# Tuning a helical minibinder against an L,D-transpeptidase domain

The surface covered by this binder is a patch of strands and adjoining loops on an L,D-transpeptidase catalytic domain-containing protein from Jeotgalibacillus. The binder, 65 residues long, met it with three helices and their loops.

Target sequence: MTLWIDVSVPKRELTLYDASEVIKRYPIAVGKMLTPTPRGNYMIVNKEENPGGPYGDMWMGLSKPHYGIHGTDNPASIGTEASQGCIRMYNEDAVELAYTVPLGTNVYIHN

Starting binder: MSAWDRLWEKQFKIMEENEGKPLEVILQKAYKEQMKVPEEELPDTPENLRKHEEFWRRVREENGL

This is the structural model for those sequences.
């Protein structure tokens, strides 16, 4: 089992893979044009349950300093380019993802 | 020496000092260090991105990821 995460910024979609197999796709919000979500290869290096406020029910910190995948207190923003650069998910999706993937899971963010 | 260079020195030292410990210990310590540095001190120059990728690549390799 080789879990990894693909993030398509233009599609505003996060895909959980096991090797080459799609396990699940999630709609996400990404960064605005002036505060873009950083493209690159990162990994999940931190998890914080119930961080609260704009981060909702789950925070997953990335190896890119100050960036993460997290829940939201504004679910209407999911599917849009509304964030300051982090990846937003519905709270239940962020919780599910965080309990599915271990620390060290690769995250590939691309155009 | 830039803030990125100082961060990477600390992160490599963490990896060396915690060799053999559970991966979570290394990741938690490295994460705490990166979050101490303000984002504006961590610009995305090509050199900085290369060094960032090198550290995390080594973490993967040395921990079987």
């Amino acid at each position: 089992m080789t879990l990894w995460i693909d993030v398509s910024v233009p599609k505003r979609e996060l895909t959980l893979y096991d090797a080459s197999e799609v396990i699940k796709r999630y709609p996400i919000a990404v960064g605005k044009m002036l505060t873009p979500t950083p493209r690159g290869n990162y990994m999940i290096v931190n998890k914080e349950e119930n961080p609260g406020g704009p981060y909702g029910d789950m925070w997953m910190g990335l190896s890119k300093p100050h960036y993460g995948i997290h829940g939201t207190d504004n679910p209407a923003s999911i599917g849009t380019e509304a964030s300051q650069g982090c990846i937003r998910m519905y709270n239940e999706d962020a919780v599910e993802l965080a309990y599915t993937v271990p620390l060290g899971t690769n995250v590939y963010i691309h155009n | 020496m830039s803030a990125w260079d100082r961060l990477w020195e600390k992160q490599f030292k963490i990896m060396e000092e915690n060799e053999g410990k559970p991966l979570e210990v290394i990741l938690q310590k490295a994460y705490k260090e990166q979050m101490k540095v303000p984002e504006e001190e961590l610009p995305d120059t090509p050199e900085n991105l290369r060094k960032h990728e090198e550290f995390w690549r080594r973490v993967r390799e040395e921990n079987g990821l």

On the target, the strands presented Tyr42, Met43, Val45, Asn46, Trp59 and Asn106. One loop ran from Ser63 through Lys64, Pro65 and His66 to Tyr67, and another carried Leu103. Every structure here was computed, and each statement about binding is a prediction drawn from a modelled interface, not a measurement. Each candidate was made from the best design so far, the incumbent, and compared with it.

## Y31F

The binder's Tyr31, in helix 2, lay against the target's Val45, Asn46 and Gly61 and hydrogen-bonded to Trp59. Swapping it for phenylalanine made predicted binding far weaker.

The candidate could not be placed on the target with confidence, so its contacts were unknown. Phenylalanine differs from tyrosine only in lacking the hydroxyl, which suggests that the bond to Trp59 helped fix the helix in place.

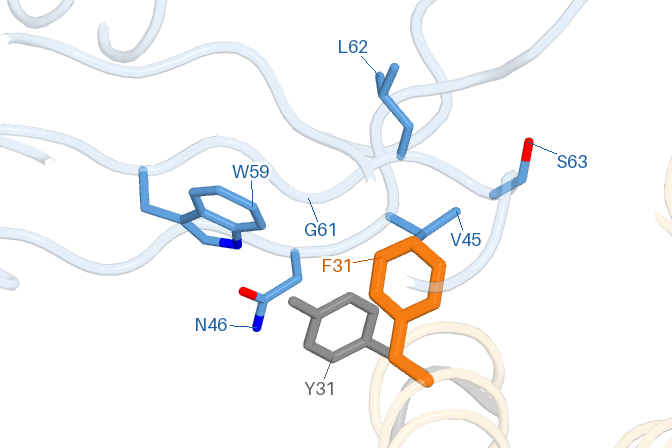
Y31F, laid onto the earlier design's pose near the target's Val45, Asn46, Trp59 and Gly61, with the old side chain gray, the new one orange and target residues blue. Only one of the repeated predictions is pictured each time, with dashes for its possible hydrogen bonds; the discussion ignores those that don't recur across predictions.

## Q34D

One turn along helix 2, the binder's Gln34 hydrogen-bonded to the backbone of the target's Leu62 and rested against Pro65. With aspartate there, the modelled interface deteriorated sharply.

Again no reliable binding arrangement emerged. Aspartate is shorter than glutamine and negatively charged, so it may have fallen short of the target loop while bringing a charge where little could compensate for it.

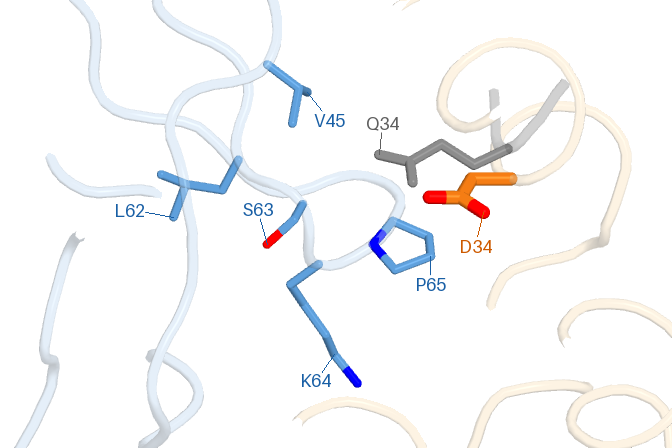
Q34D beside the target's Leu62, Ser63 and Pro65.

## Q34Y and L65Y

This candidate put tyrosine at two binder positions: Gln34, which touched the target's Leu62 and Pro65, and the terminal Leu65, which lay against the target's Gly104. Predicted binding was much weaker, and the starting design remained the incumbent.

The position of the binder was too uncertain to read contacts from. A bulky ring could have crowded either site, but this pair could not show which swap was responsible.

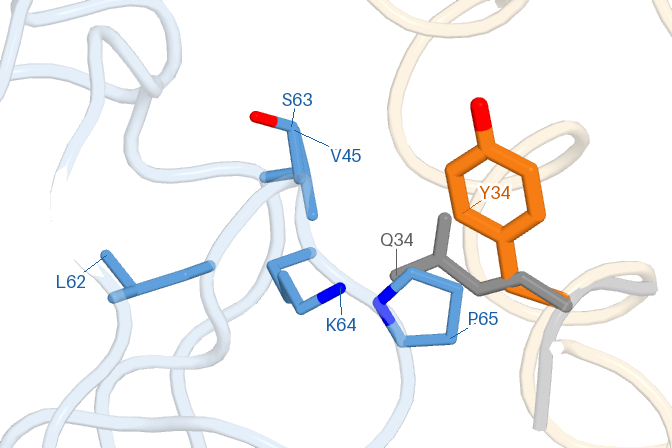
Q34Y with the target's Val45 and the stretch from Leu62 to Pro65.

## E39I

Glu39 sat in the binder loop after helix 2. It lay against the target's His66, formed a backbone hydrogen bond with it, and also hydrogen-bonded to Tyr67. When isoleucine took its place, the modelled interface improved, and the candidate became the incumbent.

Ile39 packed against both His66 and Tyr67, without either hydrogen bond. The two rings probably suited a branched, nonpolar neighbour. Hydrogen bonds near the solvent often add little because water can supply them too, whereas covering nonpolar surface can bring a net gain.

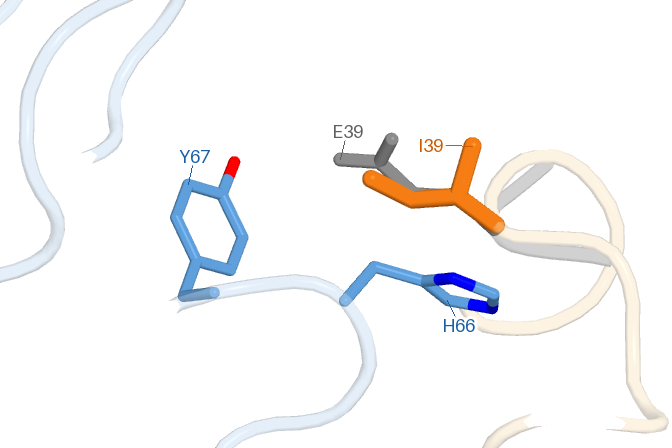
E39I next to the target's His66 and Tyr67.

## Q34M

On the new incumbent, methionine replaced the binder's Gln34, the partner of the target's Leu62 backbone and Pro65. Predicted binding grew stronger, so Met34 was carried forward alongside Ile39.

Met34 gave up the hydrogen bond and settled against Ser63 and Pro65. Methionine has roughly the reach of glutamine and is similarly flexible, but it is nonpolar. Together with the aspartate result, this suggested that length and fit mattered more here than the polar bond.

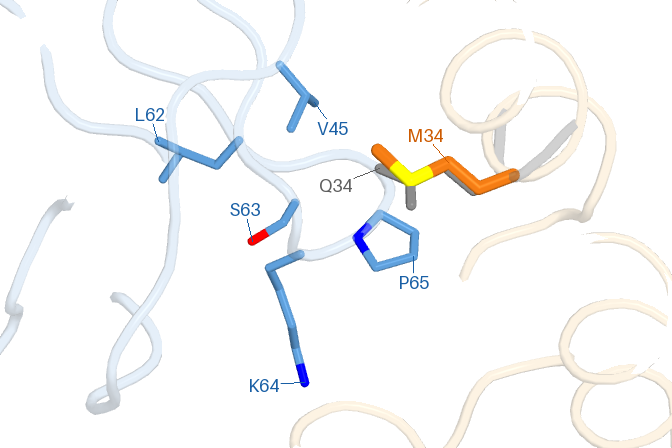
Q34M alongside the target's Leu62, Ser63 and Pro65.

## H52D

In the incumbent, His52 of binder helix 3 leaned on the target's Tyr42 and Ser63. A swap to aspartate left predicted binding about the same, and it was not adopted.

Asp52 made no lasting contact with the target. Since losing the histidine's contacts cost nothing evident, they probably contributed little. A residue can touch the target without doing much to hold it.

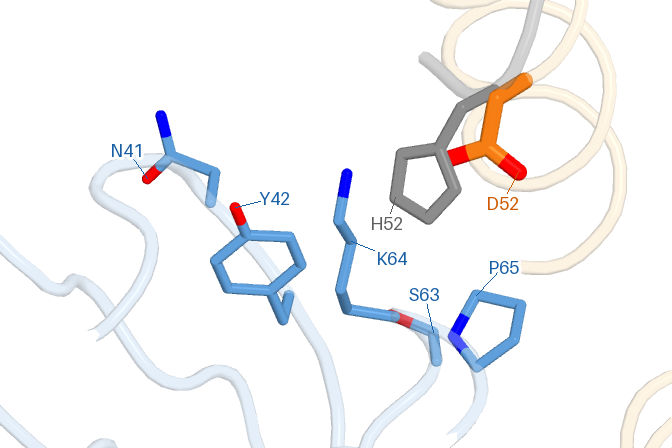
H52D near the target's Tyr42 and Ser63.

## Q11Y and H52D

Here the same swap of His52, the neighbour of the target's Tyr42 and Ser63, was paired with tyrosine in place of Gln11, a residue of binder helix 1 with no consistent target contact. The modelled interface improved greatly, and both swaps entered the incumbent.

Tyr11 only grazed the target's Pro65, and Asp52 only brushed Ser63. The binder's Trp4 also regained a contact with Pro65 that it had made in the starting design. Because H52D alone had been neutral, the gain pointed to Tyr11, by itself or in combination with Asp52. Such light contacts hardly explain so large a change, though the new ring may have helped seat helix 1.

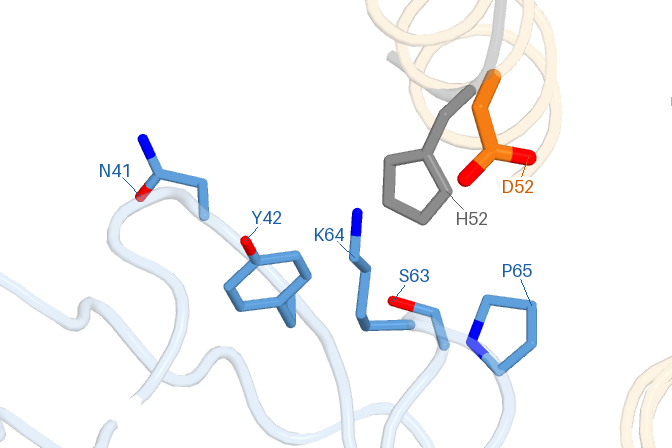
H52D, one of this candidate's two swaps, with the target's Tyr42, Ser63 and Pro65.

## M34Y

The binder's Met34, lodged against the target's Ser63 and Pro65, was exchanged for tyrosine. Predicted binding became far weaker.

The model offered no dependable placement for this candidate, echoing the earlier pair that included Tyr34. This time the swap stood alone. With methionine and glutamine accommodated but aspartate and tyrosine disfavoured, the site appeared to need a fairly long, slender side chain able to bend around the target loop.

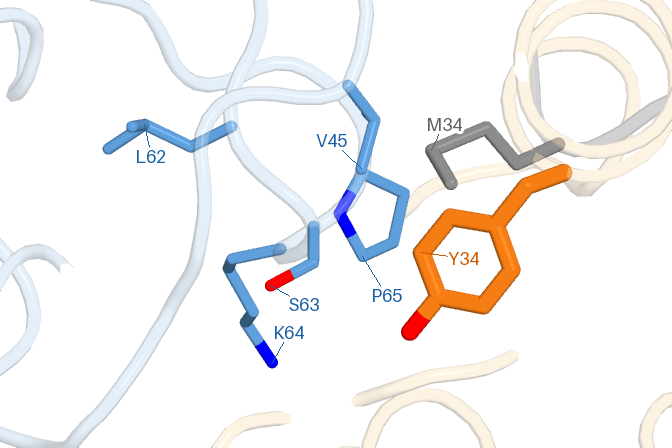
M34Y by the target's Ser63, Lys64 and Pro65.

## M35Q and I39Q

Glutamine replaced two binder residues: Met35 in helix 2, which lay on the target's His66, and Ile39, which covered His66 and Tyr67. The result was a large deterioration of the modelled interface.

Gln35 hydrogen-bonded to the His66 backbone, while Gln39 touched His66 and bonded to Tyr67. Elsewhere, the binder's Trp56 and Arg60 gained hydrogen bonds to the backbones of the target's Ser63 and Gly104, respectively. These extra bonds apparently could not repay the loss of nonpolar cover on the two rings. That reading agreed with E39I, although the share of each swap was unknown.

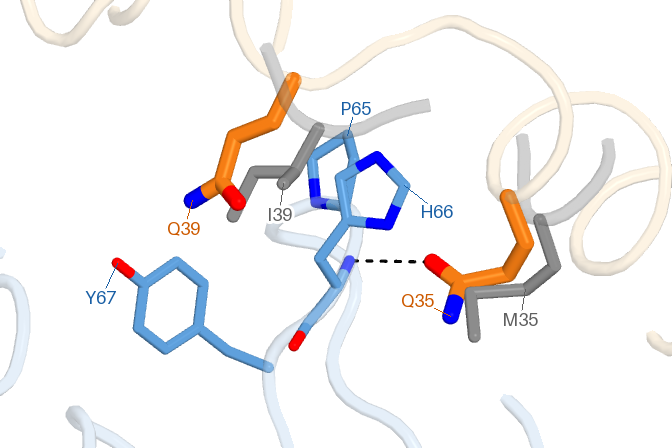
M35Q and I39Q around the target's Pro65, His66 and Tyr67.

## W4Y and D44K

Trp4 in binder helix 1 rested on the target's Pro65, and Asp44 in a binder loop formed a salt bridge with Lys64. They became tyrosine and lysine, respectively, and predicted binding weakened markedly.

Neither new residue held a contact with the target. The smaller ring may have failed to reach Pro65, and Lys44 put a positive charge where a negative one had paired with Lys64. Either change, or both, could have caused the decline.

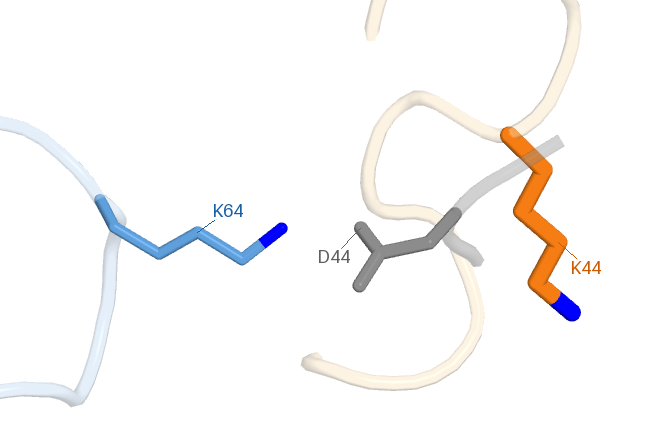
D44K and the target's Lys64.

## E24R

The binder's Glu24, in helix 2, touched the target's Leu103. Reversing its charge with arginine left the modelled interface essentially unchanged, and the incumbent stood.

Arg24 lay against Leu103 just as glutamate had. The contact probably used the hydrocarbon stem common to both side chains, with the charged tip left in water.

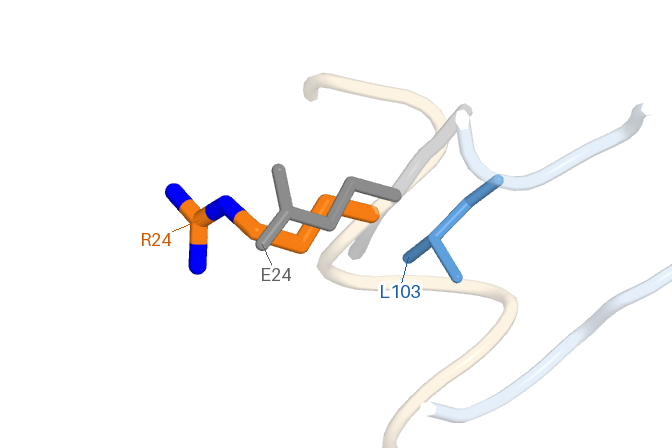
E24R beside the target's Leu103.

## R60M

Arg60 in binder helix 3 lay along the target's Met43 and hydrogen-bonded to both the Tyr42 backbone and Asn106. For the candidate with methionine there, predicted binding was much weaker.

Met60 touched Met43 and Val45 but made neither hydrogen bond. Distant contacts disappeared too: the binder's Trp4, Glu24 and Leu27 left the target's Pro65, Leu103 and Val45, respectively. Such scattered losses suggested that the whole binder had shifted once the arginine's polar bonds were gone.

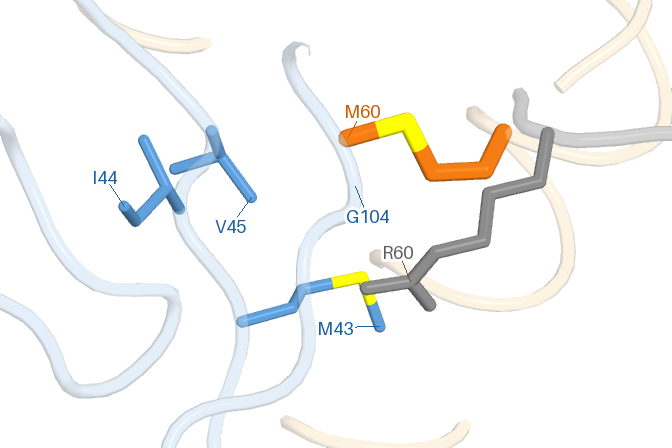
R60M near the target's Met43, Ile44, Val45 and Gly104, with the old binder laid onto the new pose.

## R60Y

Tyrosine was next placed at the binder's Arg60, with its contacts to the target's Tyr42, Met43 and Asn106. The modelled interface deteriorated, though less than with methionine.

Tyr60 kept only the contact with Met43, while the binder's Ile39 picked up a backbone hydrogen bond to the target's His66. Both replacements preserved packing on Met43 and lost the two bonds, so arginine's long reach and multiple hydrogen-bond donors were the likely source of its value.

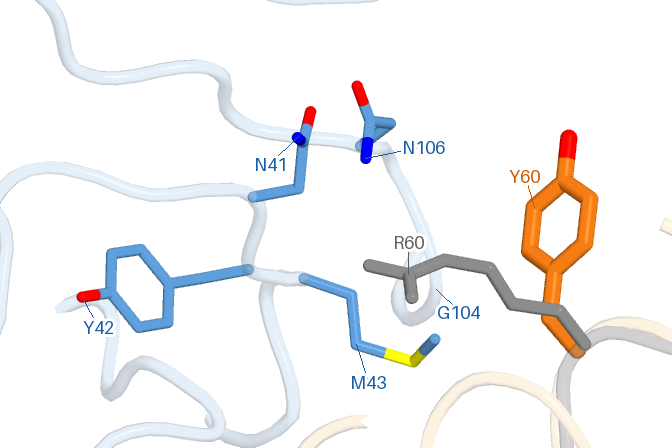
R60Y among the target's Tyr42, Met43 and Asn106.

## D44E

The binder's Asp44, the salt-bridge partner of the target's Lys64, was lengthened by one carbon to glutamate. Predicted binding came out far weaker.

Glu44 still paired with Lys64, and the binder's Ile39 gained a backbone bond to His66, so the contacts did not explain the decline. Perhaps the shorter aspartate better supported the shape of the binder's loop.

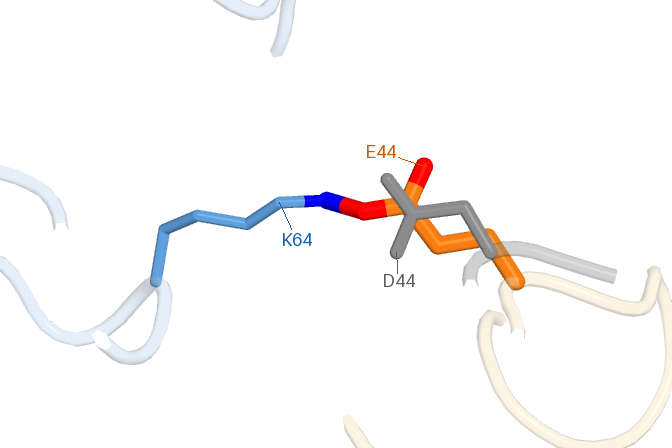
D44E with the target's Lys64.

## E24K

Lysine replaced the binder's Glu24, the neighbour of the target's Leu103. There was no appreciable change in predicted binding, and glutamate stayed.

Lys24 made only glancing contact with Leu103. With three long, charged side chains performing alike, neither the sign of the charge nor the closeness of this contact seemed important.

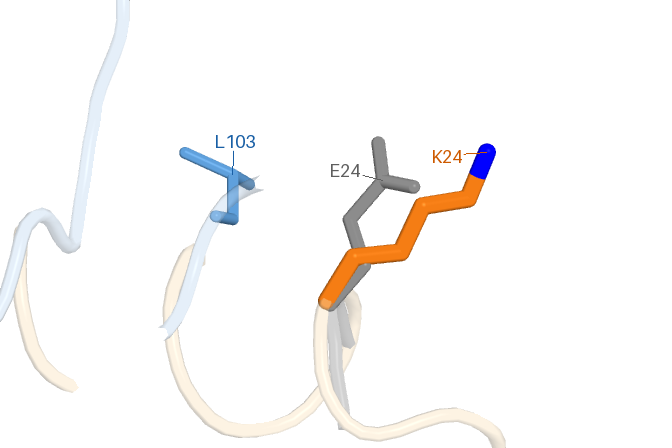
E24K next to the target's Leu103.

## Y31T

Threonine was substituted for the binder's Tyr31, which spanned the target's Val45, Asn46 and Gly61 and bonded to Trp59. The modelled interface deteriorated severely.

Thr31 reached only Asn46, and a new backbone bond from the binder's Ile39 to the target's His66 did not compensate. Phenylalanine had offered the ring without the hydroxyl, and threonine offered a hydroxyl without the ring. The site seemed to need both, with the ring holding the hydroxyl within reach of Trp59.

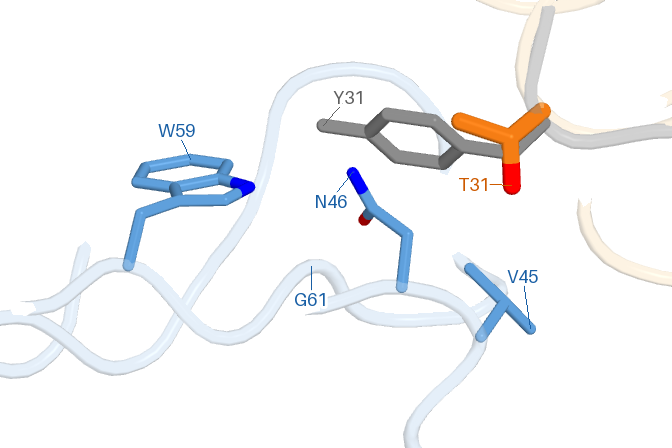
Y31T facing the target's Val45, Asn46, Trp59 and Gly61.

## The resulting design

The best design overall carried Q11Y, Q34M, E39I and H52D. Its predicted binding was far stronger than that of the starting binder, and its interface was modelled with confidence.

Final binder: MSAWDRLWEKYFKIMEENEGKPLEVILQKAYKEMMKVPIEELPDTPENLRKDEEFWRRVREENGL

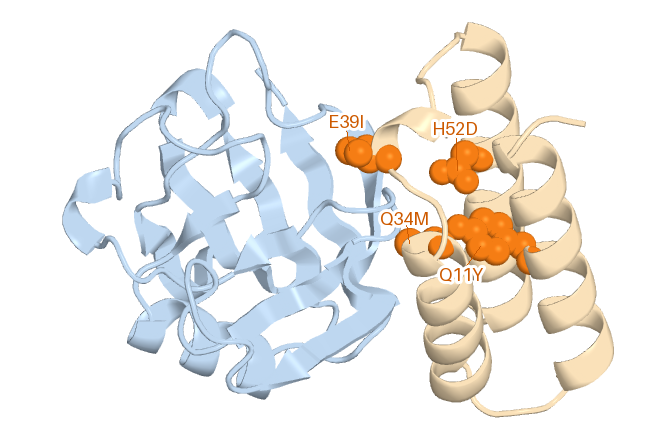
The whole final complex, with the target pale blue, the binder pale orange and the side chains that differ from the start as orange spheres.

## What this target wants from a binder

On the target's strands, the predictions favoured side chains that combine packing with well-placed hydrogen bonds: binder Tyr31 reaching Trp59, and binder Arg60 reaching the Tyr42 backbone and Asn106. The binder's Leu27 and Trp56 also covered the target's Val45, but were never varied.

Along the target loop from Ser63 to Tyr67, the predictions mostly favoured nonpolar cover. That meant a flexible methionine at binder position 34 and isoleucine at 39, with Trp4, Met35 and Leu42 alongside. The target's Lys64 was best matched by aspartate at binder position 44. Tyr11 with Asp52 was favoured despite little direct contact, and position 24 accepted either charge.

The predictions argued against removing the ring or hydroxyl of the binder's Tyr31, putting aspartate or tyrosine at 34, making 35 and 39 both polar, or giving up the hydrogen bonds of Arg60. They also disfavoured lengthening Asp44, even with its salt bridge intact.